# Nanobody edits against a C-type lectin domain

The target is C-type lectin domain family 4 member E-like from Clupeocephala, possibly a single domain of it: MDEWMESGTSLYYLSATEKTWSESRQDCREKGADLVIINTKEEQEFLTSLKANVWIGLTDSVTEGNWNWVDGKPLTTEYWMAGEPNNVKEEDCVEILGPPKNDEKNWNDRSCDYKRKYVCEK

The starting nanobody is: QVQLVETGGGLVQPGGSLRLSCTASGFTSSSYLMTWYRQAPGKQRELVAVIFVPLGLTNYTDSVRGRFTISRDNTKNMVYLQMNSLKPEDTAVYYCNVNLDDSWGQGTQVTVSS

Computed backbone of the complex, before any changes:
């Protein structure tokens, strides 16, 4: 199966391999895309339906606690798990956690050095 | 619990067309991933096409791209697989699945033979 999902002008890629956040972003950029930005509830629900732990394009690595999307815009609508983001230093990157339940509030901050699948959007 | 009913299979000649239907019930979400798989005799079940409702995001395995179209009827809780330009290698039992769940229907047989 081709890894790109498409609807008109929207394209999403779920990786077959796991990479660190920075490596994931680089791979997306090499494909002419970037790590996914969640703009709508439907996009959040789509990513949850993939049933995989995936990096998304959200980080606070510039200023701890100031979450920004990869396009530089600040975070507005949030889908954090209960208790997230936590106060653990060096967890500057955001993943969507997959199973066991399809909870719509499933964002977790994690060390950017962990390897995860990732979703690109162009 | 999720229940899946596949219909629309049959015997067709190479180059022919069929439209498969999937009715899924037992879930309440208005957003969901629907997939079509197929299993030929002696082969493992393989993914054929996927759609995410309501965004309409789709993907296809390479062997069917350009020939098969997955779609949803917005007025009914049905997802379709339109199969055009059928080939003997498309012969299989076709199954649908929702949200990558472990529940399966009986499937619908598609046979492409001259």
């Amino acid at each position: 199966m081709d890894e790109w999902m498409e609807s008109g002008t929207s394209l999403y890629y779920l990786s077959a391999t796991e990479k660190t956040w920075s490596e994931s972003r680089q791979d997306c950029r090499e494909k002419g895309a970037d790590l996914v930005i969640i703009n709508t509830k439907e996009e959040q629900e789509f990513l949850t339906s993939l049933k995989a732990n995936v990096w998304i394009g959200l980080t606070d690595s510039v200023t701890e606690g100031n979450w920004n999307w990869v396009d530089g815009k600040p975070l507005t609508t949030e889908y954090w798990m209960a208790g997230e983001p936590n106060n653990v230093k060096e967890e500057d990157c955001v993943e969507i956690l997959g199973p066991p339940k399809n909870d719509e509030k499933n964002w977790n901050d994690r060390s950017c050095d962990y390897k995860r699948k990732y979703v690109c959007e162009k | 619990q999720v229940q899946l009913v596949e219909t629309g299979g049959g015997l067709v000649q190479p180059g022919g067309s069929l439209r498969l239907s999937c009715t899924a019930s037992g879930f309440t979400s208005s957003s969901y991933l629907m997939t079509w798989y197929r299993q030929a005799p002696g082969k493992q079940r393989e993914l054929v096409a996927v759609i995410f409702v309501p965004l309409g995001l789709t993907n296809y395995t390479d062997s069917v791209r350009g020939r098969f179209t997955i779609s949803r009827d917005n007025t009914k809780n049905m997802v379709y697989l339109q199969m055009n330009s059928l080939k003997p290698e498309d012969t299989a039992v076709y199954y649908c699945n929702v949200n990558l769940d472990d529940s399966w229907g009986q499937g619908t047989q598609v046979t492409v033979s001259s």

The site includes a helical patch on the target (Glu42, Glu43, Glu45, Phe46, Ser49, Leu50), strand residues (Met5, Glu6, Ser7, Tyr12, Leu14) and loop residues such as Met1, Glu3 and Lys51. Numbering is sequential along each chain, not an antibody scheme, and every edit is in the binder. All structures and binding changes come from computer prediction, not measurement.

## CDR2 and CDR3 across the site

Problem: What happens on changing CDR2 leucine 57 to valine?

Solution: The variant ranks worse than the start. Leu57 nestles among target Met5, Glu6, Ser7, Tyr12 and Phe46. The shorter valine may fill this space less well here, but its pose is too uncertain to tell.

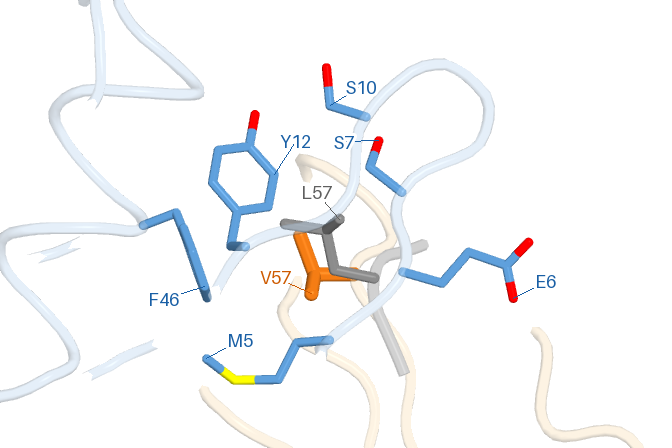
Leucine 57 to valine near target Met5, Tyr12 and Phe46, with the old side chain gray, the new one orange and the target blue. In every panel, a dashed line is a polar contact in that particular model; only those that persist from model to model count as bonds in the text.

Problem: What about phenylalanine 52 to serine and asparagine 59 to lysine in CDR2, with leucine 100 to tyrosine in CDR3?

Solution: The set is predicted to impair binding greatly, and no reliable pose emerges. Phe52 covers target Glu45, Phe46 and Ser49, while Asn59 hydrogen-bonds to the backbone of target Asp2 and Trp4. Losing the ring is a plausible cause, though no edit is isolated.

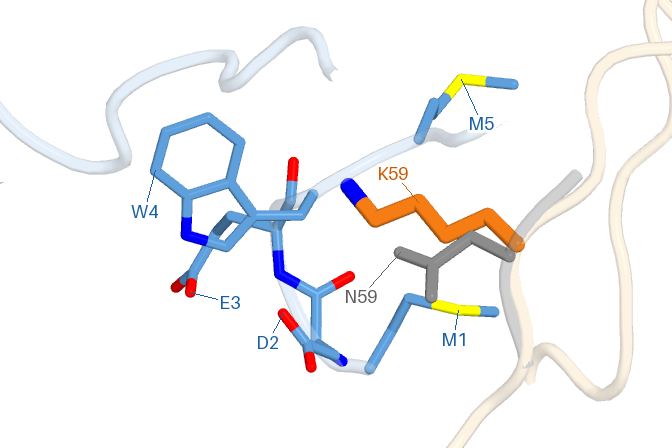
Asparagine 59 to lysine, overlaid on the earlier pose near target Met1 to Met5.

Problem: How does CDR3 asparagine 99 to tyrosine fare?

Solution: It ranks better and becomes the best design so far. The backbone hydrogen bond to target Lys51 survives, and the ring now rests against target Leu50, probably burying nonpolar surface that asparagine cannot. Binder Leu33, Leu55 and Leu100 also gain contacts with target Met5, Glu43 and Lys51, respectively.

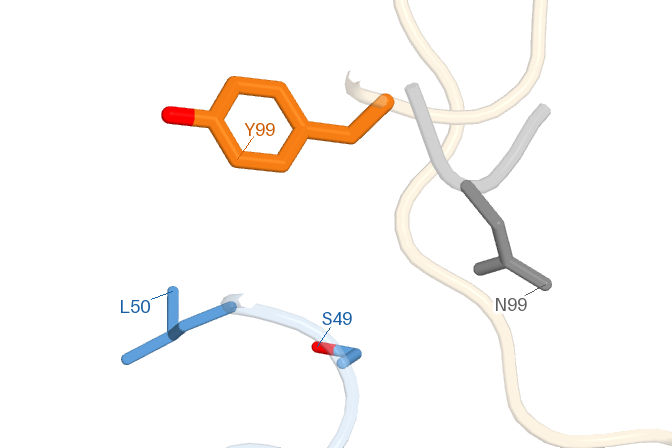
Asparagine 99 to tyrosine beside target Ser49 and Leu50, with the old binder overlaid on the new pose.

## Along the target's N-terminal strand

Problem: Does CDR2 threonine 58 to isoleucine matter?

Solution: It is predicted to be harmless, but brings no clear gain and is not kept. Either residue forms a backbone-to-backbone hydrogen bond with target Glu6, which may explain the tolerance.

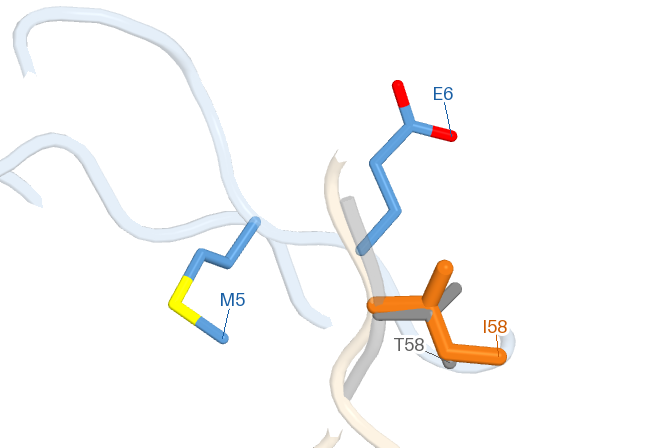
Threonine 58 to isoleucine beside target Met5 and Glu6.

Problem: What follows from leucine 57 to valine, asparagine 59 to alanine and leucine 100 to lysine?

Solution: This variant is expected to be a weaker binder. Val57 keeps leucine's partners, but Ala59 touches only target Met5, losing the backbone hydrogen bonds. Lys100 hydrogen-bonds to the backbone of target Lys51 yet approaches target Lys117, so repulsion may contribute. Binder Leu33, Val50 and Pro54 also lose contacts.

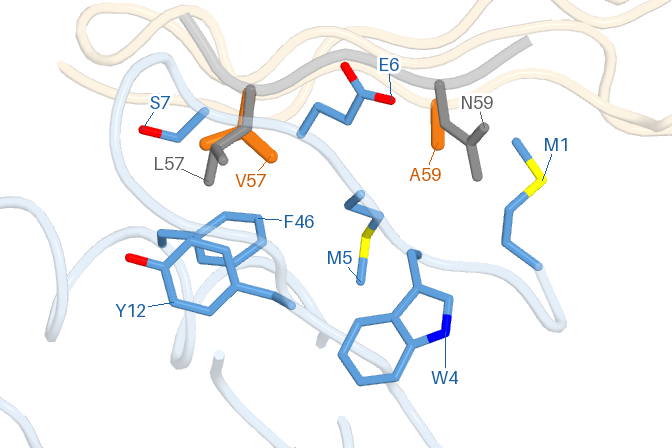
Leucine 57 to valine and asparagine 59 to alanine near target Met1, Met5, Tyr12 and Phe46.

Problem: How do valine 50 to isoleucine, valine 53 to alanine and threonine 58 to isoleucine, all in CDR2, perform?

Solution: They are predicted to improve binding, and all are carried forward. Ile50 still meets target Met5, perhaps more snugly with its extra carbon. Position 53 has no consistent partner, Ile58 keeps its backbone bond, and binder Leu55 loses its hydrogen bond to target Ser7. The contacts do not explain the gain.

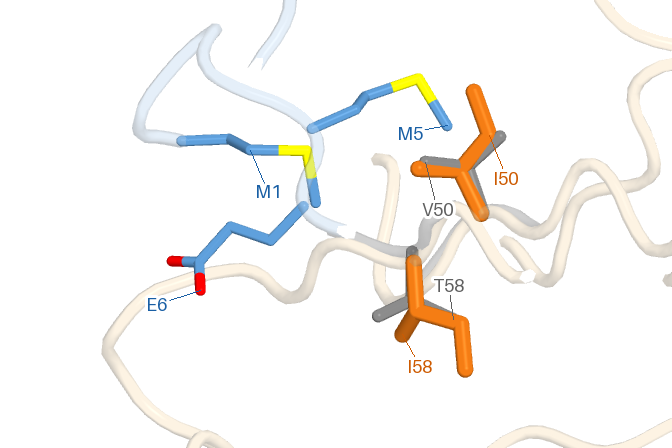
Threonine 58 to isoleucine and valine 50 to isoleucine near target Met1, Met5 and Glu6.

## The CDR2 turn and its surroundings

Problem: What is the effect of glycine 56 to glutamine, leucine 57 to lysine and leucine 100 to aspartate?

Solution: The variant ranks far worse, with no dependable pose. Gly56 only grazes target Glu6 and Ser7, but Lys57 would bring charge toward target Met5 and Phe46, and Asp100 removes a nonpolar contact with target Lys51. Any of the edits could be responsible.

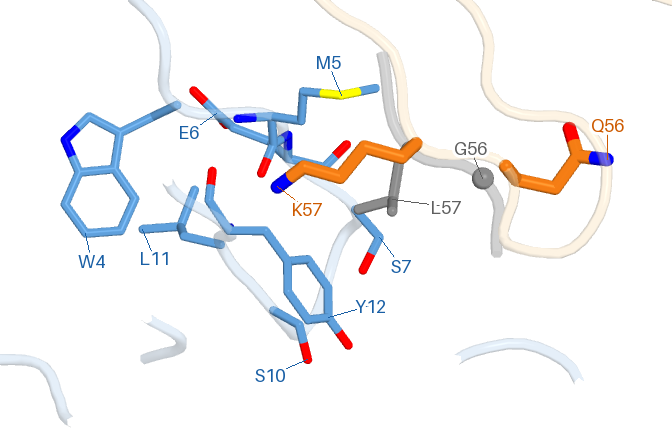
Leucine 57 to lysine and glycine 56 to glutamine, overlaid on the earlier pose near target Met5, Glu6, Ser7 and Tyr12.

Problem: And glycine 56 to proline alone?

Solution: It is predicted to be very harmful. Pro56 gains a backbone hydrogen bond to target Ser7, and binder Leu55 also reaches that serine, while binder Leu33 leaves target Met5. These shifts hardly explain so large a drop. The turn may need a backbone shape that glycine adopts most easily.

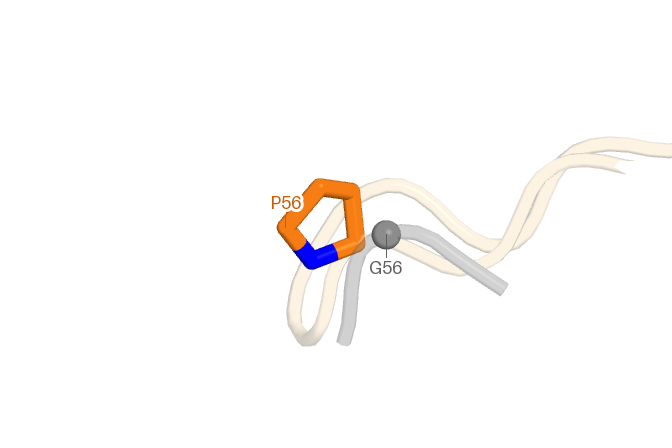
Glycine 56 to proline, with no target residue close enough to draw.

Problem: What about phenylalanine 52 to proline, with leucine 100 to phenylalanine and aspartate 101 to glycine in CDR3?

Solution: A much weaker binder is expected, and its placement is uncertain. Proline removes the ring lying against target Glu45 and Phe46 and may distort CDR2. The other edits, both near target Lys51, could share the blame.

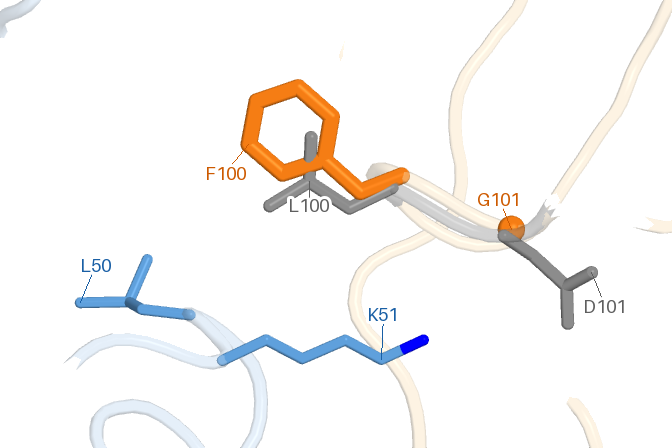
Leucine 100 to phenylalanine and aspartate 101 to glycine, overlaid on the earlier pose near target Leu50 and Lys51.

Problem: How does CDR1 threonine 28 to glutamate fare alongside leucine 57 to valine and asparagine 59 to alanine?

Solution: The combination ranks better and becomes the best design so far. Glu28 makes no lasting contact. Val57 touches target Met5, Ser7 and Phe46, and Ala59 trades its hydrogen bonds for contact with Met5. Binder Leu55 regains its bond to target Ser7 and reaches Tyr12, while binder Phe52 reaches target Ser49. Smaller side chains may let CDR2 settle differently, but Val57 and Ala59 appeared in a worse variant earlier, so context seems to matter.

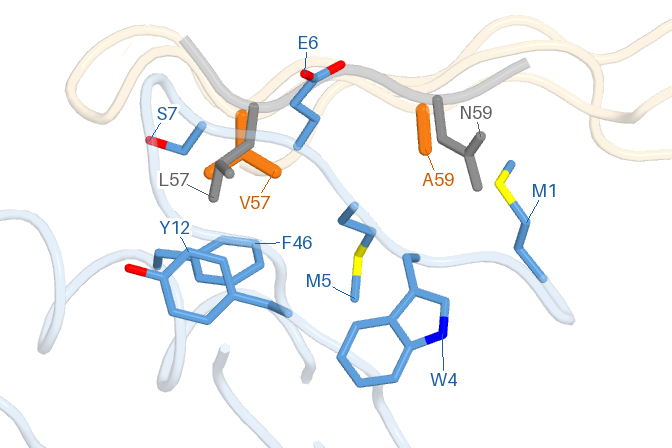
Leucine 57 to valine and asparagine 59 to alanine among target Met5, Ser7, Tyr12 and Phe46.

## Around the target's helix

Problem: What comes of isoleucine 50 to serine, leucine 55 to asparagine and aspartate 101 to tryptophan?

Solution: The edits are predicted to impair binding severely, leaving no trustworthy pose. Ile50 meets target Met5, and CDR2 Leu55 sits among target Tyr12, Glu42, Glu43 and Phe46. Polar replacements probably suit these contacts poorly, though the bulky Trp101 may also contribute.

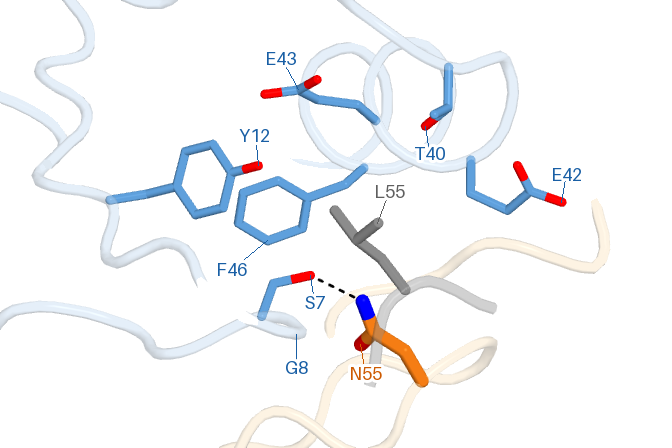
Leucine 55 to asparagine near target Tyr12, Glu42, Glu43 and Phe46.

Problem: What about CDR1 leucine 33 to phenylalanine, with glycine 56 to valine and leucine 100 to glutamate?

Solution: This variant ranks far worse and cannot be placed reliably. Leu33 only skims target Phe46, Ser49 and Leu50, so the effect of a ring there is unclear. Losing the glycine or Leu100's nonpolar contact could account for the drop.

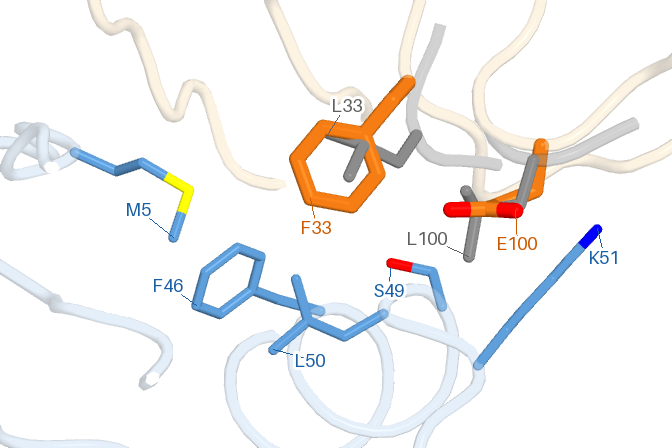
Leucine 33 to phenylalanine and leucine 100 to glutamate near target Phe46, Leu50 and Lys51.

Problem: What does tyrosine 99 to arginine do?

Solution: It is predicted to be harmful. Like the original asparagine, arginine makes the backbone hydrogen bond to target Lys51 but misses target Leu50. This suggests that tyrosine's advantage lies in covering that leucine.

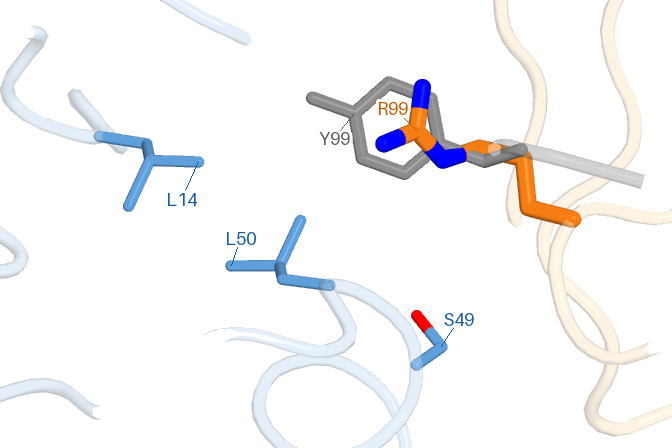
Tyrosine 99 to arginine near target Leu14, Ser49 and Leu50.

Problem: How do leucine 55 to proline, glycine 56 to arginine and tyrosine 99 to leucine fare?

Solution: They rank far worse, with the pose unresolved. The edits remove Leu55's broad contact with the target helix, the turn's glycine and the ring on target Leu50. Their effects cannot be separated.

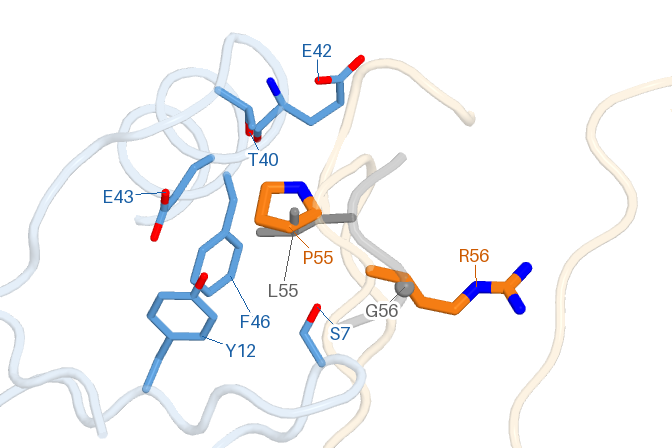
Leucine 55 to proline and glycine 56 to arginine, overlaid on the earlier pose near target Ser7, Tyr12, Glu42 and Phe46.

## The flanks of the site

Problem: What happens with leucine 100 to isoleucine?

Solution: A weaker binder is expected. Leu100 leans against target Lys51, whereas isoleucine finds no consistent partner. The two are equal in size, so branching nearer the backbone probably spoils the fit.

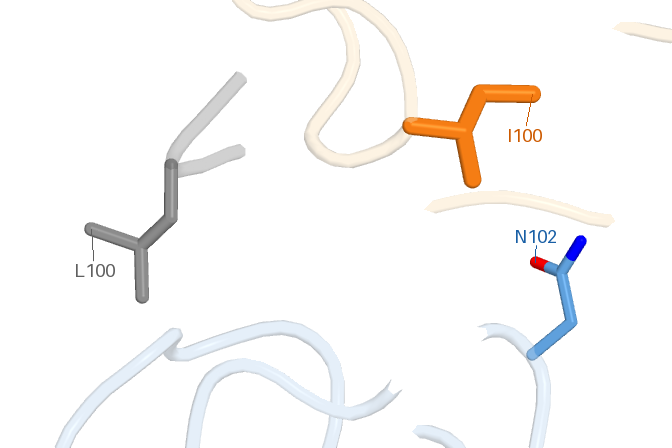
Leucine 100 to isoleucine near target Asn102, with the old binder overlaid on the new pose.

Problem: What about glycine 56 to arginine, isoleucine 58 to glycine and alanine 59 to tyrosine?

Solution: The set is predicted to be very harmful, and gives no credible pose. Besides the altered turn, a flexible Gly58 may loosen the backbone pairing with target Glu6, and Tyr59 may crowd target Met5.

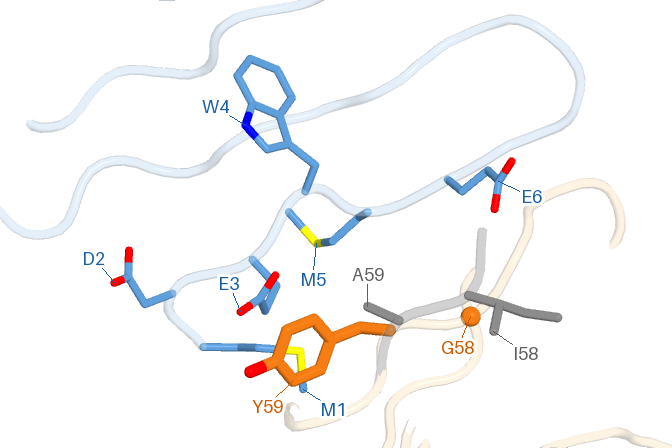
Alanine 59 to tyrosine and isoleucine 58 to glycine, overlaid on the earlier pose near target Met1 to Glu6.

## What the target wants

The best design overall carries Glu28, Ile50, Ala53, Val57, Ile58, Ala59 and Tyr99. It ranks far better than the start, and its interface is predicted with confidence.

Its sequence is: QVQLVETGGGLVQPGGSLRLSCTASGFESSSYLMTWYRQAPGKQRELVAIIFAPLGVIAYTDSVRGRFTISRDNTKNMVYLQMNSLKPEDTAVYYCNVYLDDSWGQGTQVTVSS

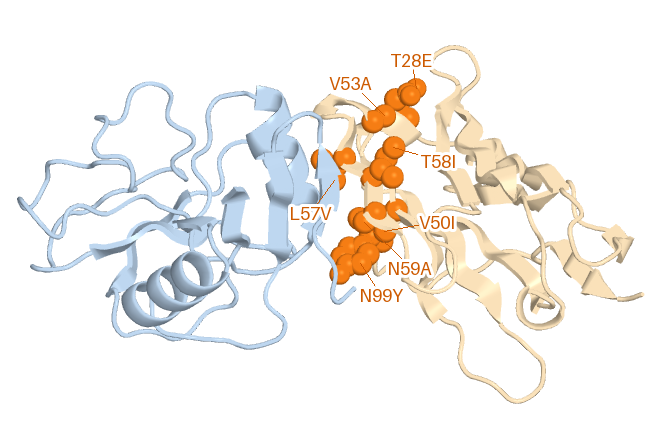
The final complex, with the target pale blue, the binder pale orange and the changed side chains as orange spheres.

The predictions favor a largely nonpolar CDR2: Phe52 and Leu55 against the helix around target Phe46, with Ile50, Val57 and Ala59 around target Met5. Valine and alanine are favored only in the final combination. Position 58 pairs with target Glu6 through its backbone and accepts threonine or isoleucine. In CDR3, the predictions favor tyrosine at 99 over target Leu50 and leucine at 100 against target Lys51.

They disfavor proline at 56, arginine at 99 and isoleucine at 100, each tested alone. Every variant replacing Phe52, Leu55 or Gly56, or putting charge at 57 or 100, also ranks worse, though that evidence comes mostly from combined edits.